The target is acylphosphatase, with this sequence: MKRLRIRISGKVQGVFYRASAQAKAKELGLNGWVQNEEGGSVLIEAEGEDQKLQRMVEWCQVGPGAAQVEQVETQEVQPQGVSGFEVRR

The starting nanobody, numbered sequentially rather than by an antibody scheme: QVQLVESGGGLVQAGGSLRLSCAASGFTVSDYTMAWFRRAPGKEREFVAAITWTDSETFYTDSVKGRFTISRDHAKNTVSLQMNSLRPEDTAVYYCAAYVLRLVGTKTVRIRYWGQGTRVTVSA

A model of the two together, with the target as the first chain:
Amino acid sequence: MKRLRIRISGKVQGVFYRASAQAKAKELGLNGWVQNEEGGSVLIEAEGEDQKLQRMVEWCQVGPGAAQVEQVETQEVQPQGVSGFEVRR
Amino acid sequence: QVQLVESGGGLVQAGGSLRLSCAASGFTVSDYTMAWFRRAPGKEREFVAAITWTDSETFYTDSVKGRFTISRDHAKNTVSLQMNSLRPEDTAVYYCAAYVLRLVGTKTVRIRYWGQGTRVTVSA
């Protein structure tokens, strides 16, 4: 079990990114949360199986149809053992 | 150094087909997410298709589903976009893109790079 902090930059707010990310994370069986950041980025913390985390990071590069992703930054962080995947404000 | 060079654009009648190709240098296409975008006259670039590196999962914008196919060729280090049943609204400059990995301290960063574009014109 690993946990990643994922920061997505570009035209990524106001395009349903958070709802789409929650749906993808649930599809992959990942737990954690997604939120908007001041400055226009989207921040995700996701934990679960390594292969599923890799697929999540790849999806983050694409995003929902209206998103224009310029950069995806990842950093491994300490797992927290949470369940569910939330959209945070 | 990362370079992306598109080819295969041209003039085609509606209903026709074209195959775009993107030659990559400075990285291996099968190790990164690759995408095609397009810019129609007077509009912003829009997403067309992507292929991911882990399972070669593909994504398409709704207006091209069933007509366009993204693929890659390990041996040639290329990504292709097969465009069938072309319509006048597919007229655009098509750009290849790659999300190329960099290590920055303890972080992994994937940054989108653009090719120069290839023009596709679909006549009625």
């Amino acid at each position: 079990m690993k946990r990643l902090r994922i920061r997505i930059s570009g035209k990524v707010q106001g395009v349903f990114y958070r709802a789409s990310a929650q749906a993808k994370a649930k599809e992959l069986g990942l737990n954690g949360w997604v939120q908007n950041e001041e400055g226009g980025s989207v921040l995700i913390e996701a934990e679960g199986e390594d292969q599923k985390l890799q697929r999540m990071v790849e999806w983050c590069q694409v995003g929902p149809g209206a998103a224009q992703v310029e950069q995806v930054e990842t950093q491994e962080v300490q797992p927290q053992g949470v369940s569910g995947f939330e959209v945070r404000r | 150094q990362v370079q992306l060079v598109e080819s295969g654009g041209g003039l085609v009648q509606a209903g026709g087909s074209l195959r775009l190709s993107c030659a990559a240098s400075g990285f291996t296409v099968s190790d990164y997410t690759m995408a095609w975008f397009r810019r129609a006259p007077g509009k912003e670039r829009e997403f067309v298709a992507a292929i991911t590196w882990t399972d070669s999962e593909t994504f398409y914008t709704d207006s091209v589903k069933g007509r366009f196919t993204i693929s890659r060729d390990h041996a040639k280090n290329t990504v292709s976009l097969q465009m069938n049943s072309l319509r006048p609204e597919d007229t655009a400059v098509y750009y290849c893109a790659a999300y190329v990995l960099r290590l920055v301290g303890t972080k992994t960063v994937r940054i989108r790079y653009w090719g120069q574009g290839t023009r596709v014109t679909v006549s009625a």

All structures and binding changes here come from a computational model, and none is measured.

## Variant 1: position 53

The substitution is W to P at position 53 in CDR2, where tryptophan lies against target Q54 and E58 and hydrogen-bonds to E58. Predicted binding improves greatly, and this becomes the reference, the design that subsequent variants build on and are compared with. Proline keeps only the E58 packing, so the gain may come from stiffening the loop or removing awkward bulk.

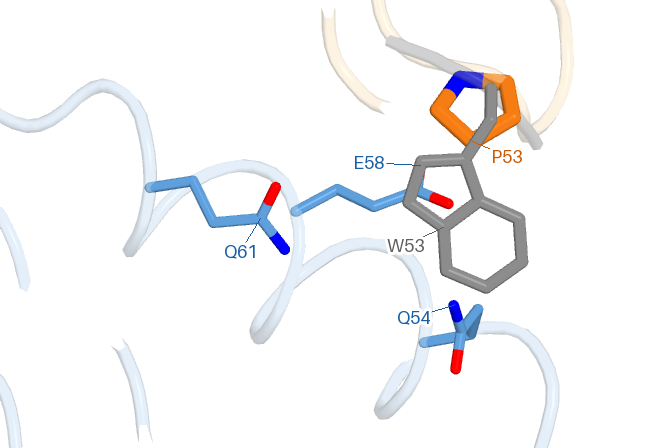
W to P at position 53 beside target Q54, E58 and Q61, with the old side chain gray, the new one orange and target residues blue. These views use one predicted model apiece and draw its polar contacts as dashes; the discussion ignores those that don't recur across predictions.

## Variant 2: position 52

T to R at position 52 replaces a CDR2 threonine resting on target E58. Modeling suggests a large loss of affinity. Arginine forms a salt bridge with E58 but approaches the target's positive R55, while binder T54 and E57 lose contacts. The long side chain probably unsettles the loop.

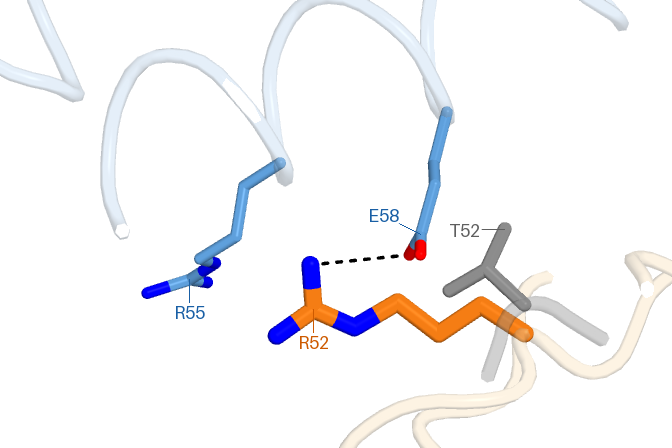
T to R at position 52, with target R55 and E58.

## Variant 3: position 59

F to Y at position 59 adds a hydroxyl to the CDR2 ring covering target W59 and V62. The binder is expected to bind about as well, and the reference keeps phenylalanine. Tyrosine makes the same contacts, suggesting that the ring is what counts.

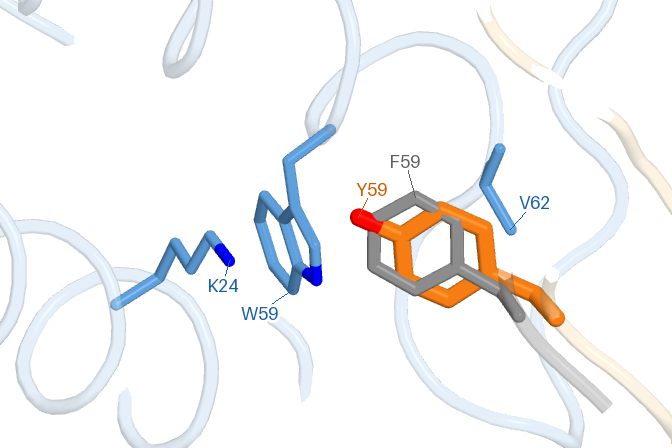
F to Y at position 59, with target K24, W59 and V62.

## Variant 4: position 109

V to K at position 109 changes a CDR3 valine lying across target Q71 and E73. Predicted binding is essentially unaffected, so valine stays. Lysine keeps both contacts and adds a salt bridge with E73, whose benefit may be offset by the cost of shedding water.

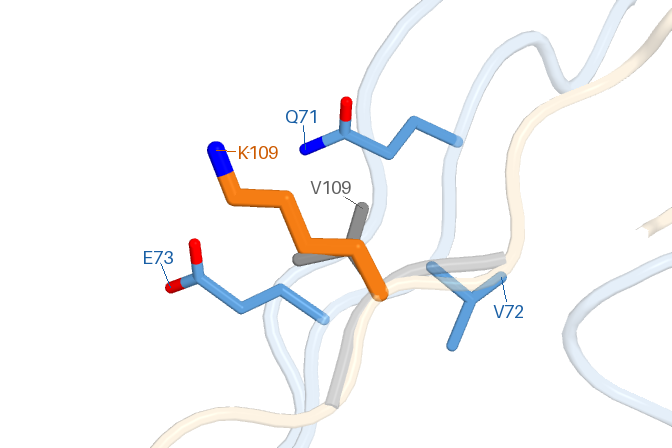
V to K at position 109, with target Q71, V72 and E73.

## Variant 5: position 54

T to Y at position 54 replaces a CDR2 threonine that touches target R55 and hydrogen-bonds to E58 through both backbone and side chain. In the model, the binder loses affinity. Tyrosine reaches target Q51 and Q54 but gives up the side-chain bond to E58, which seems to be worth more.

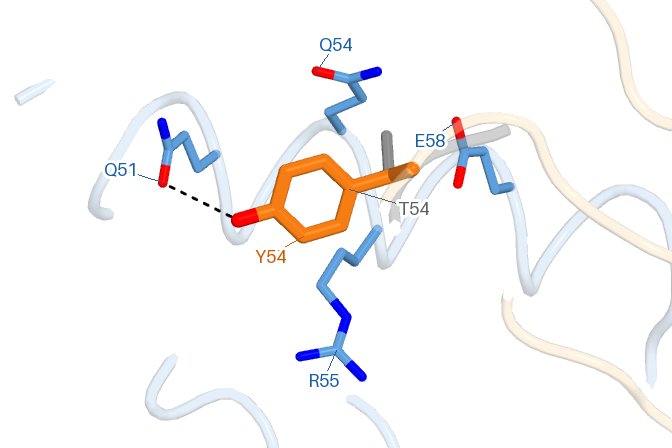
T to Y at position 54, with target Q51, Q54, R55 and E58.

## Variant 6: positions 57 and 99

This variant pairs E to G at position 57 with Y to L at position 99. The CDR2 glutamate forms a salt bridge with target K24, though it also sits near E27. The CDR3 tyrosine presses against target Q61 and V69 and hydrogen-bonds to their backbones. The pair is predicted to bind far worse. No reliable bound arrangement emerges, so the contacts cannot apportion blame.

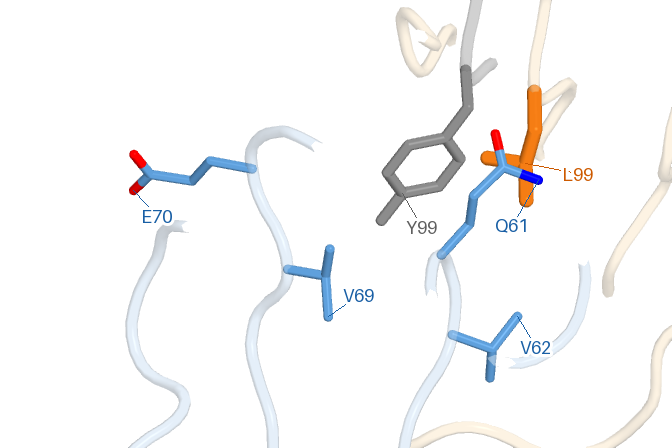
Y to L at position 99, with target Q61, V62, V69 and E70.

## Variant 7: positions 52 and 53

T to R at position 52 and P to R at position 53 replace two residues that lean on target E58. Computed binding suffers badly. Binder R52 pairs with E58, R53 finds no lasting partner, and binder T54 and E57 lose the same contacts as in variant 2. The arginine at 52 could therefore be enough to explain the loss.

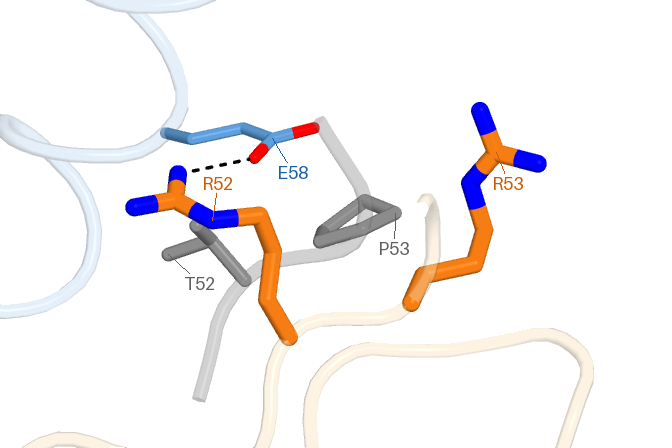
T to R at position 52 and P to R at position 53, with target E58.

## Variant 8: position 112

R to Y at position 112 alters a CDR3 residue that hydrogen-bonds to the backbone of target V69, lies against E70 and pairs with it backbone to backbone. Modeled affinity falls sharply. Tyrosine only grazes target Q61, V69 and E70, and binder Y99 and V109 each lose some packing, although R110 gains contacts. A rigid ring probably fits poorly along this strand.

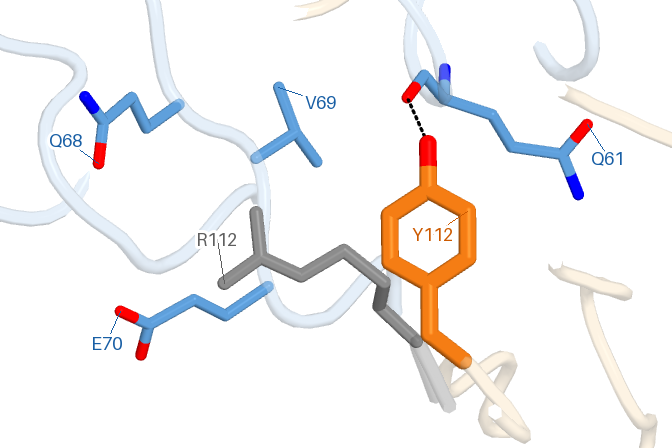
R to Y at position 112, with target Q61, Q68, V69 and E70.

## Variant 9: position 112

R to N at position 112 shortens the same residue beside target V69 and E70. Expected binding is about the same, and the reference keeps arginine. Asparagine hydrogen-bonds to the E70 backbone, while contacts elsewhere are both gained and lost. Positive charge appears dispensable if a bond to the strand remains.

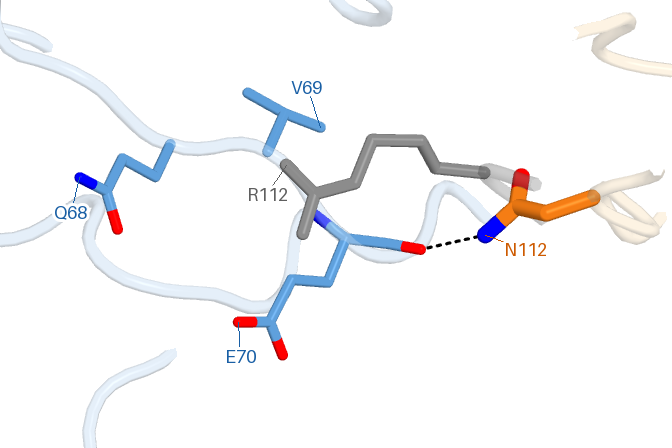
R to N at position 112, with target Q68, V69 and E70.

## Variant 10: positions 53 and 110

P to K at position 53 comes with R to I at position 110. Proline touches target E58, while the CDR3 arginine touches Q61 and pairs with the V72 backbone. Predicted binding suffers. Lysine hardly reaches E58, isoleucine adds packing on V72, and binder Y99 loses both hydrogen bonds. That disturbance may explain the drop, but either substitution could cause it.

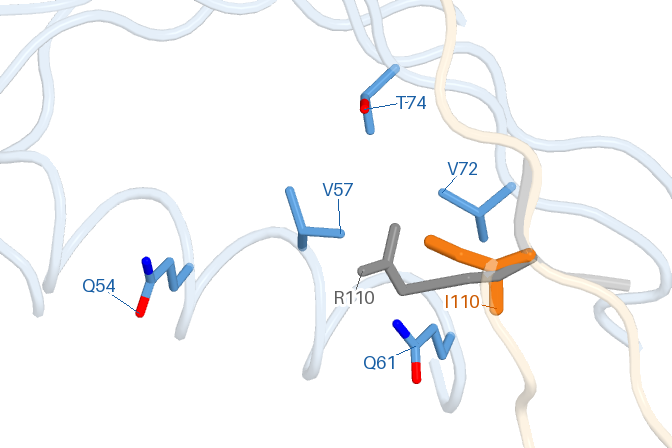
R to I at position 110, with target Q54, V57, Q61, V72 and T74.

## Variant 11: position 99

Y to L at position 99, now alone, replaces the tyrosine bonded to target Q61 and V69. Modeling points to a large loss of affinity. Leucine merely brushes Q61, and binder R45 and K107 also lose contacts. It probably lacks both the reach and the hydroxyl needed to bridge the target's helix and strand.

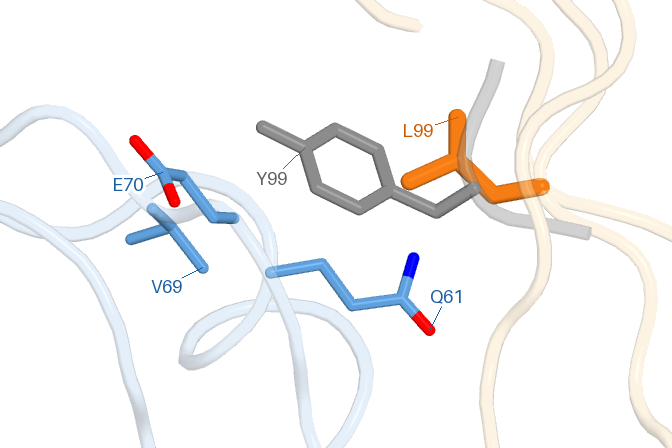
Y to L at position 99, with target Q61, V69 and E70.

## Variant 12: position 54

T to Q at position 54 puts a longer polar side chain where threonine meets target R55 and E58. The binder is expected to bind worse. Glutamine retains the R55 packing and the backbone bond to E58 but, like tyrosine, misses the side-chain bond. Threonine's hydroxyl seems to sit at just the distance E58 needs.

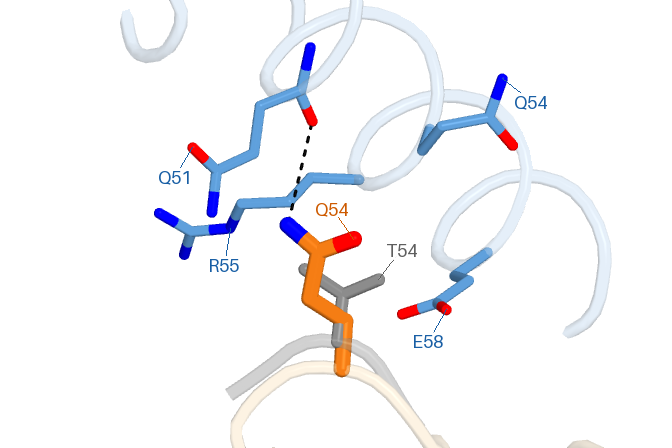
T to Q at position 54, with target Q51, Q54, R55 and E58.

## Variant 13: position 106

T to E at position 106 changes a CDR3 residue that only skims target Q75 in the reference. Computed binding hardly moves, and threonine stays. Glutamate is similarly loose against target T74 and Q75, so this position probably contributes little.

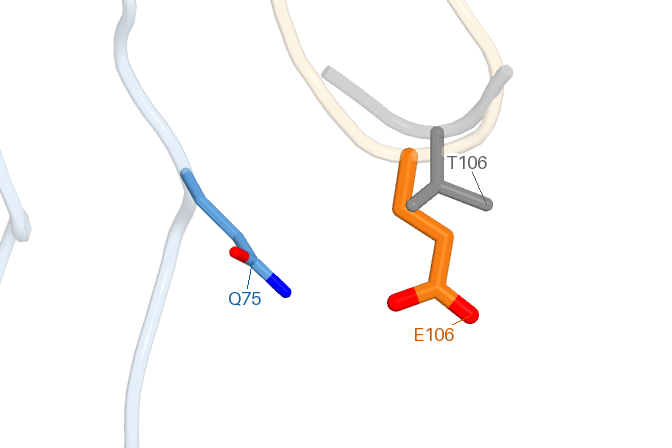
T to E at position 106, with target Q75.

## Variant 14: positions 59 and 99

F to T at position 59 and Y to E at position 99 replace the rings contacting target W59 and V62, and Q61 and V69, respectively. Modeled affinity drops steeply. The model cannot place the binder with confidence, so lost aromatic packing is only a plausible cause, and the two effects cannot be separated.

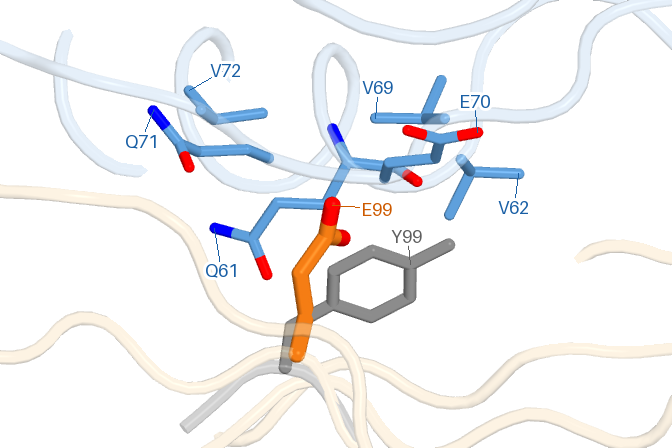
Y to E at position 99, laid onto the reference's pose, with target Q61, V62, V69, E70, Q71 and V72.

## Variant 15: position 33

T to V at position 33 swaps hydroxyl for methyl on a CDR1 residue that hydrogen-bonds to target Q61. The binder is predicted to bind better, and this becomes the reference, carrying V33 and P53. Valine nestles against target E58 and Q61. Both have nonpolar stems, which may reward packing more than the lost hydrogen bond did.

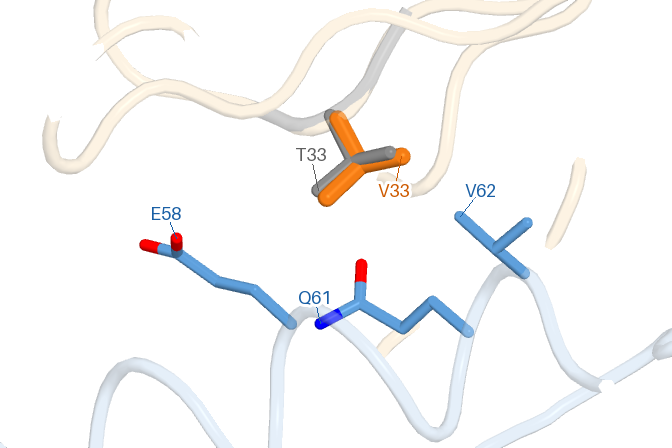
T to V at position 33, with target E58, Q61 and V62.

## Variant 16: positions 52 and 99

T to L at position 52 and Y to M at position 99 change the threonine on target E58 and the tyrosine spanning Q61 and V69. Predicted binding suffers greatly. Leucine still touches E58, but methionine keeps only the Q61 packing, and binder I111 loses contact with target Q71. Variant 11 makes the missing tyrosine a likely cause, though leucine may contribute.

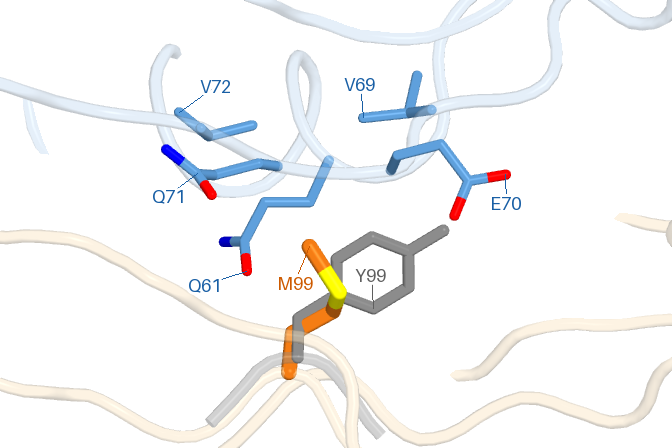
Y to M at position 99, with target Q61, V69, E70, Q71 and V72.

## Variant 17: positions 59 and 110

F to N at position 59 accompanies R to T at position 110. Phenylalanine covers target W59 and V62, while arginine now touches V57 and Q61 and pairs with the V72 backbone. Modeling indicates much weaker affinity. Asparagine makes no stable contact, and threonine loses V57 but hydrogen-bonds to Q61. Binder A50, T54 and Y99 each lose a contact too. Reduced nonpolar packing at either site could be responsible.

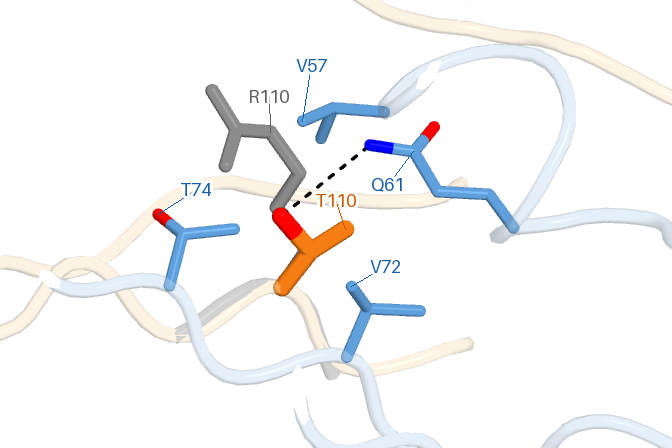
R to T at position 110, with target V57, Q61, V72 and T74.

## Variant 18: position 50

A to M at position 50 enlarges a CDR2 residue sitting against target V62. The binder is expected to bind far worse. Methionine still touches V62, but binder F59 no longer does, suggesting that the extra bulk pushes the ring aside.

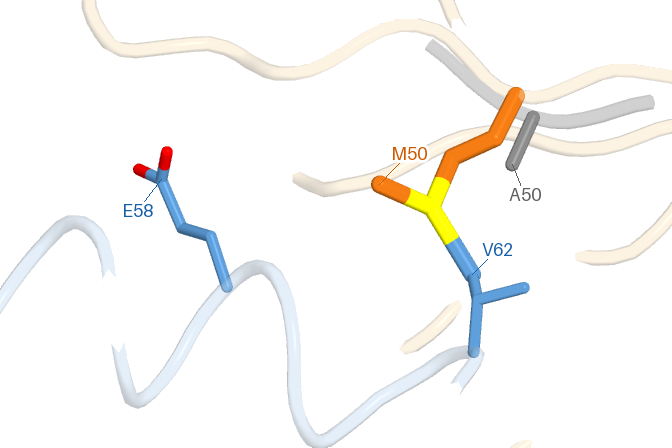
A to M at position 50, with target E58 and V62.

## Variant 19: positions 101 and 110

L to R at position 101 and R to Y at position 110 both fall in CDR3. Leucine has no consistent target contact, while the original arginine meets target V57, Q61 and the V72 backbone. Predicted binding improves, and both substitutions enter the reference. Tyrosine keeps those contacts and adds packing on V72, although binder T108 loses one bond to target T74. Binder R101 finds no steady partner, so the ring is the more obvious explanation, but neither substitution is tested alone.

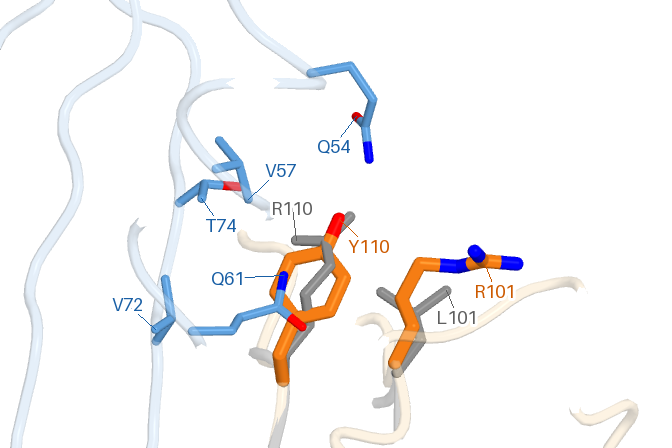
R to Y at position 110 and L to R at position 101, with target Q54, V57, Q61, V72 and T74.

## What the predictions favor

Variant 19 ranks highest overall. It carries V33, P53, R101 and Y110 and has a confidently modeled interface, with far better predicted binding than the start.

Its sequence: QVQLVESGGGLVQAGGSLRLSCAASGFTVSDYVMAWFRRAPGKEREFVAAITPTDSETFYTDSVKGRFTISRDHAKNTVSLQMNSLRPEDTAVYYCAAYVRRLVGTKTVYIRYWGQGTRVTVSA

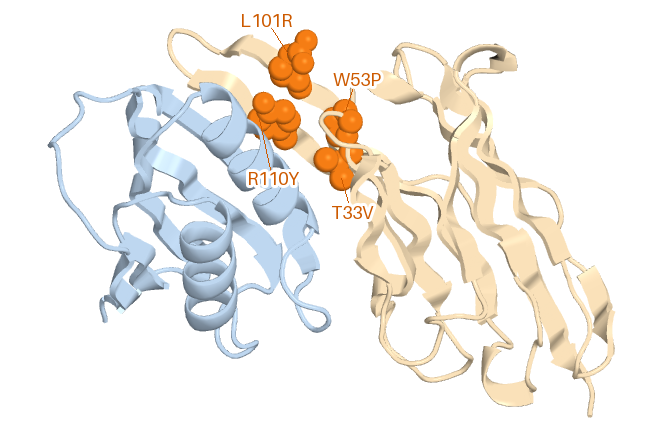
The final complex, with the target pale blue, the binder pale orange and side chains that differ from the start as orange spheres.

Along the target helix bearing R55, E58, Q61 and V62, the predictions favor compact binder residues: valine at 33, alanine at 50, threonine at 52, proline at 53 and a threonine at 54 whose hydroxyl reaches E58. At binder position 59, either phenylalanine or tyrosine suits the patch formed by target W59 and V62.

Along the target strand, they favor keeping the backbone pairing of binder positions 108, 110 and 112 with target T74, V72 and E70. Binder Y99 links helix and strand through its ring and hydroxyl, and every variant replacing it fares far worse in the model. Tyrosine also appears to suit position 110, at least alongside R101.

The predictions argue against bulk at binder position 50, arginine at 52, longer side chains at 54 and tyrosine at 112. Positions 106 and 109 tolerate the charges tried, but an added salt bridge is no guarantee of better predicted binding, especially when it displaces neighboring contacts.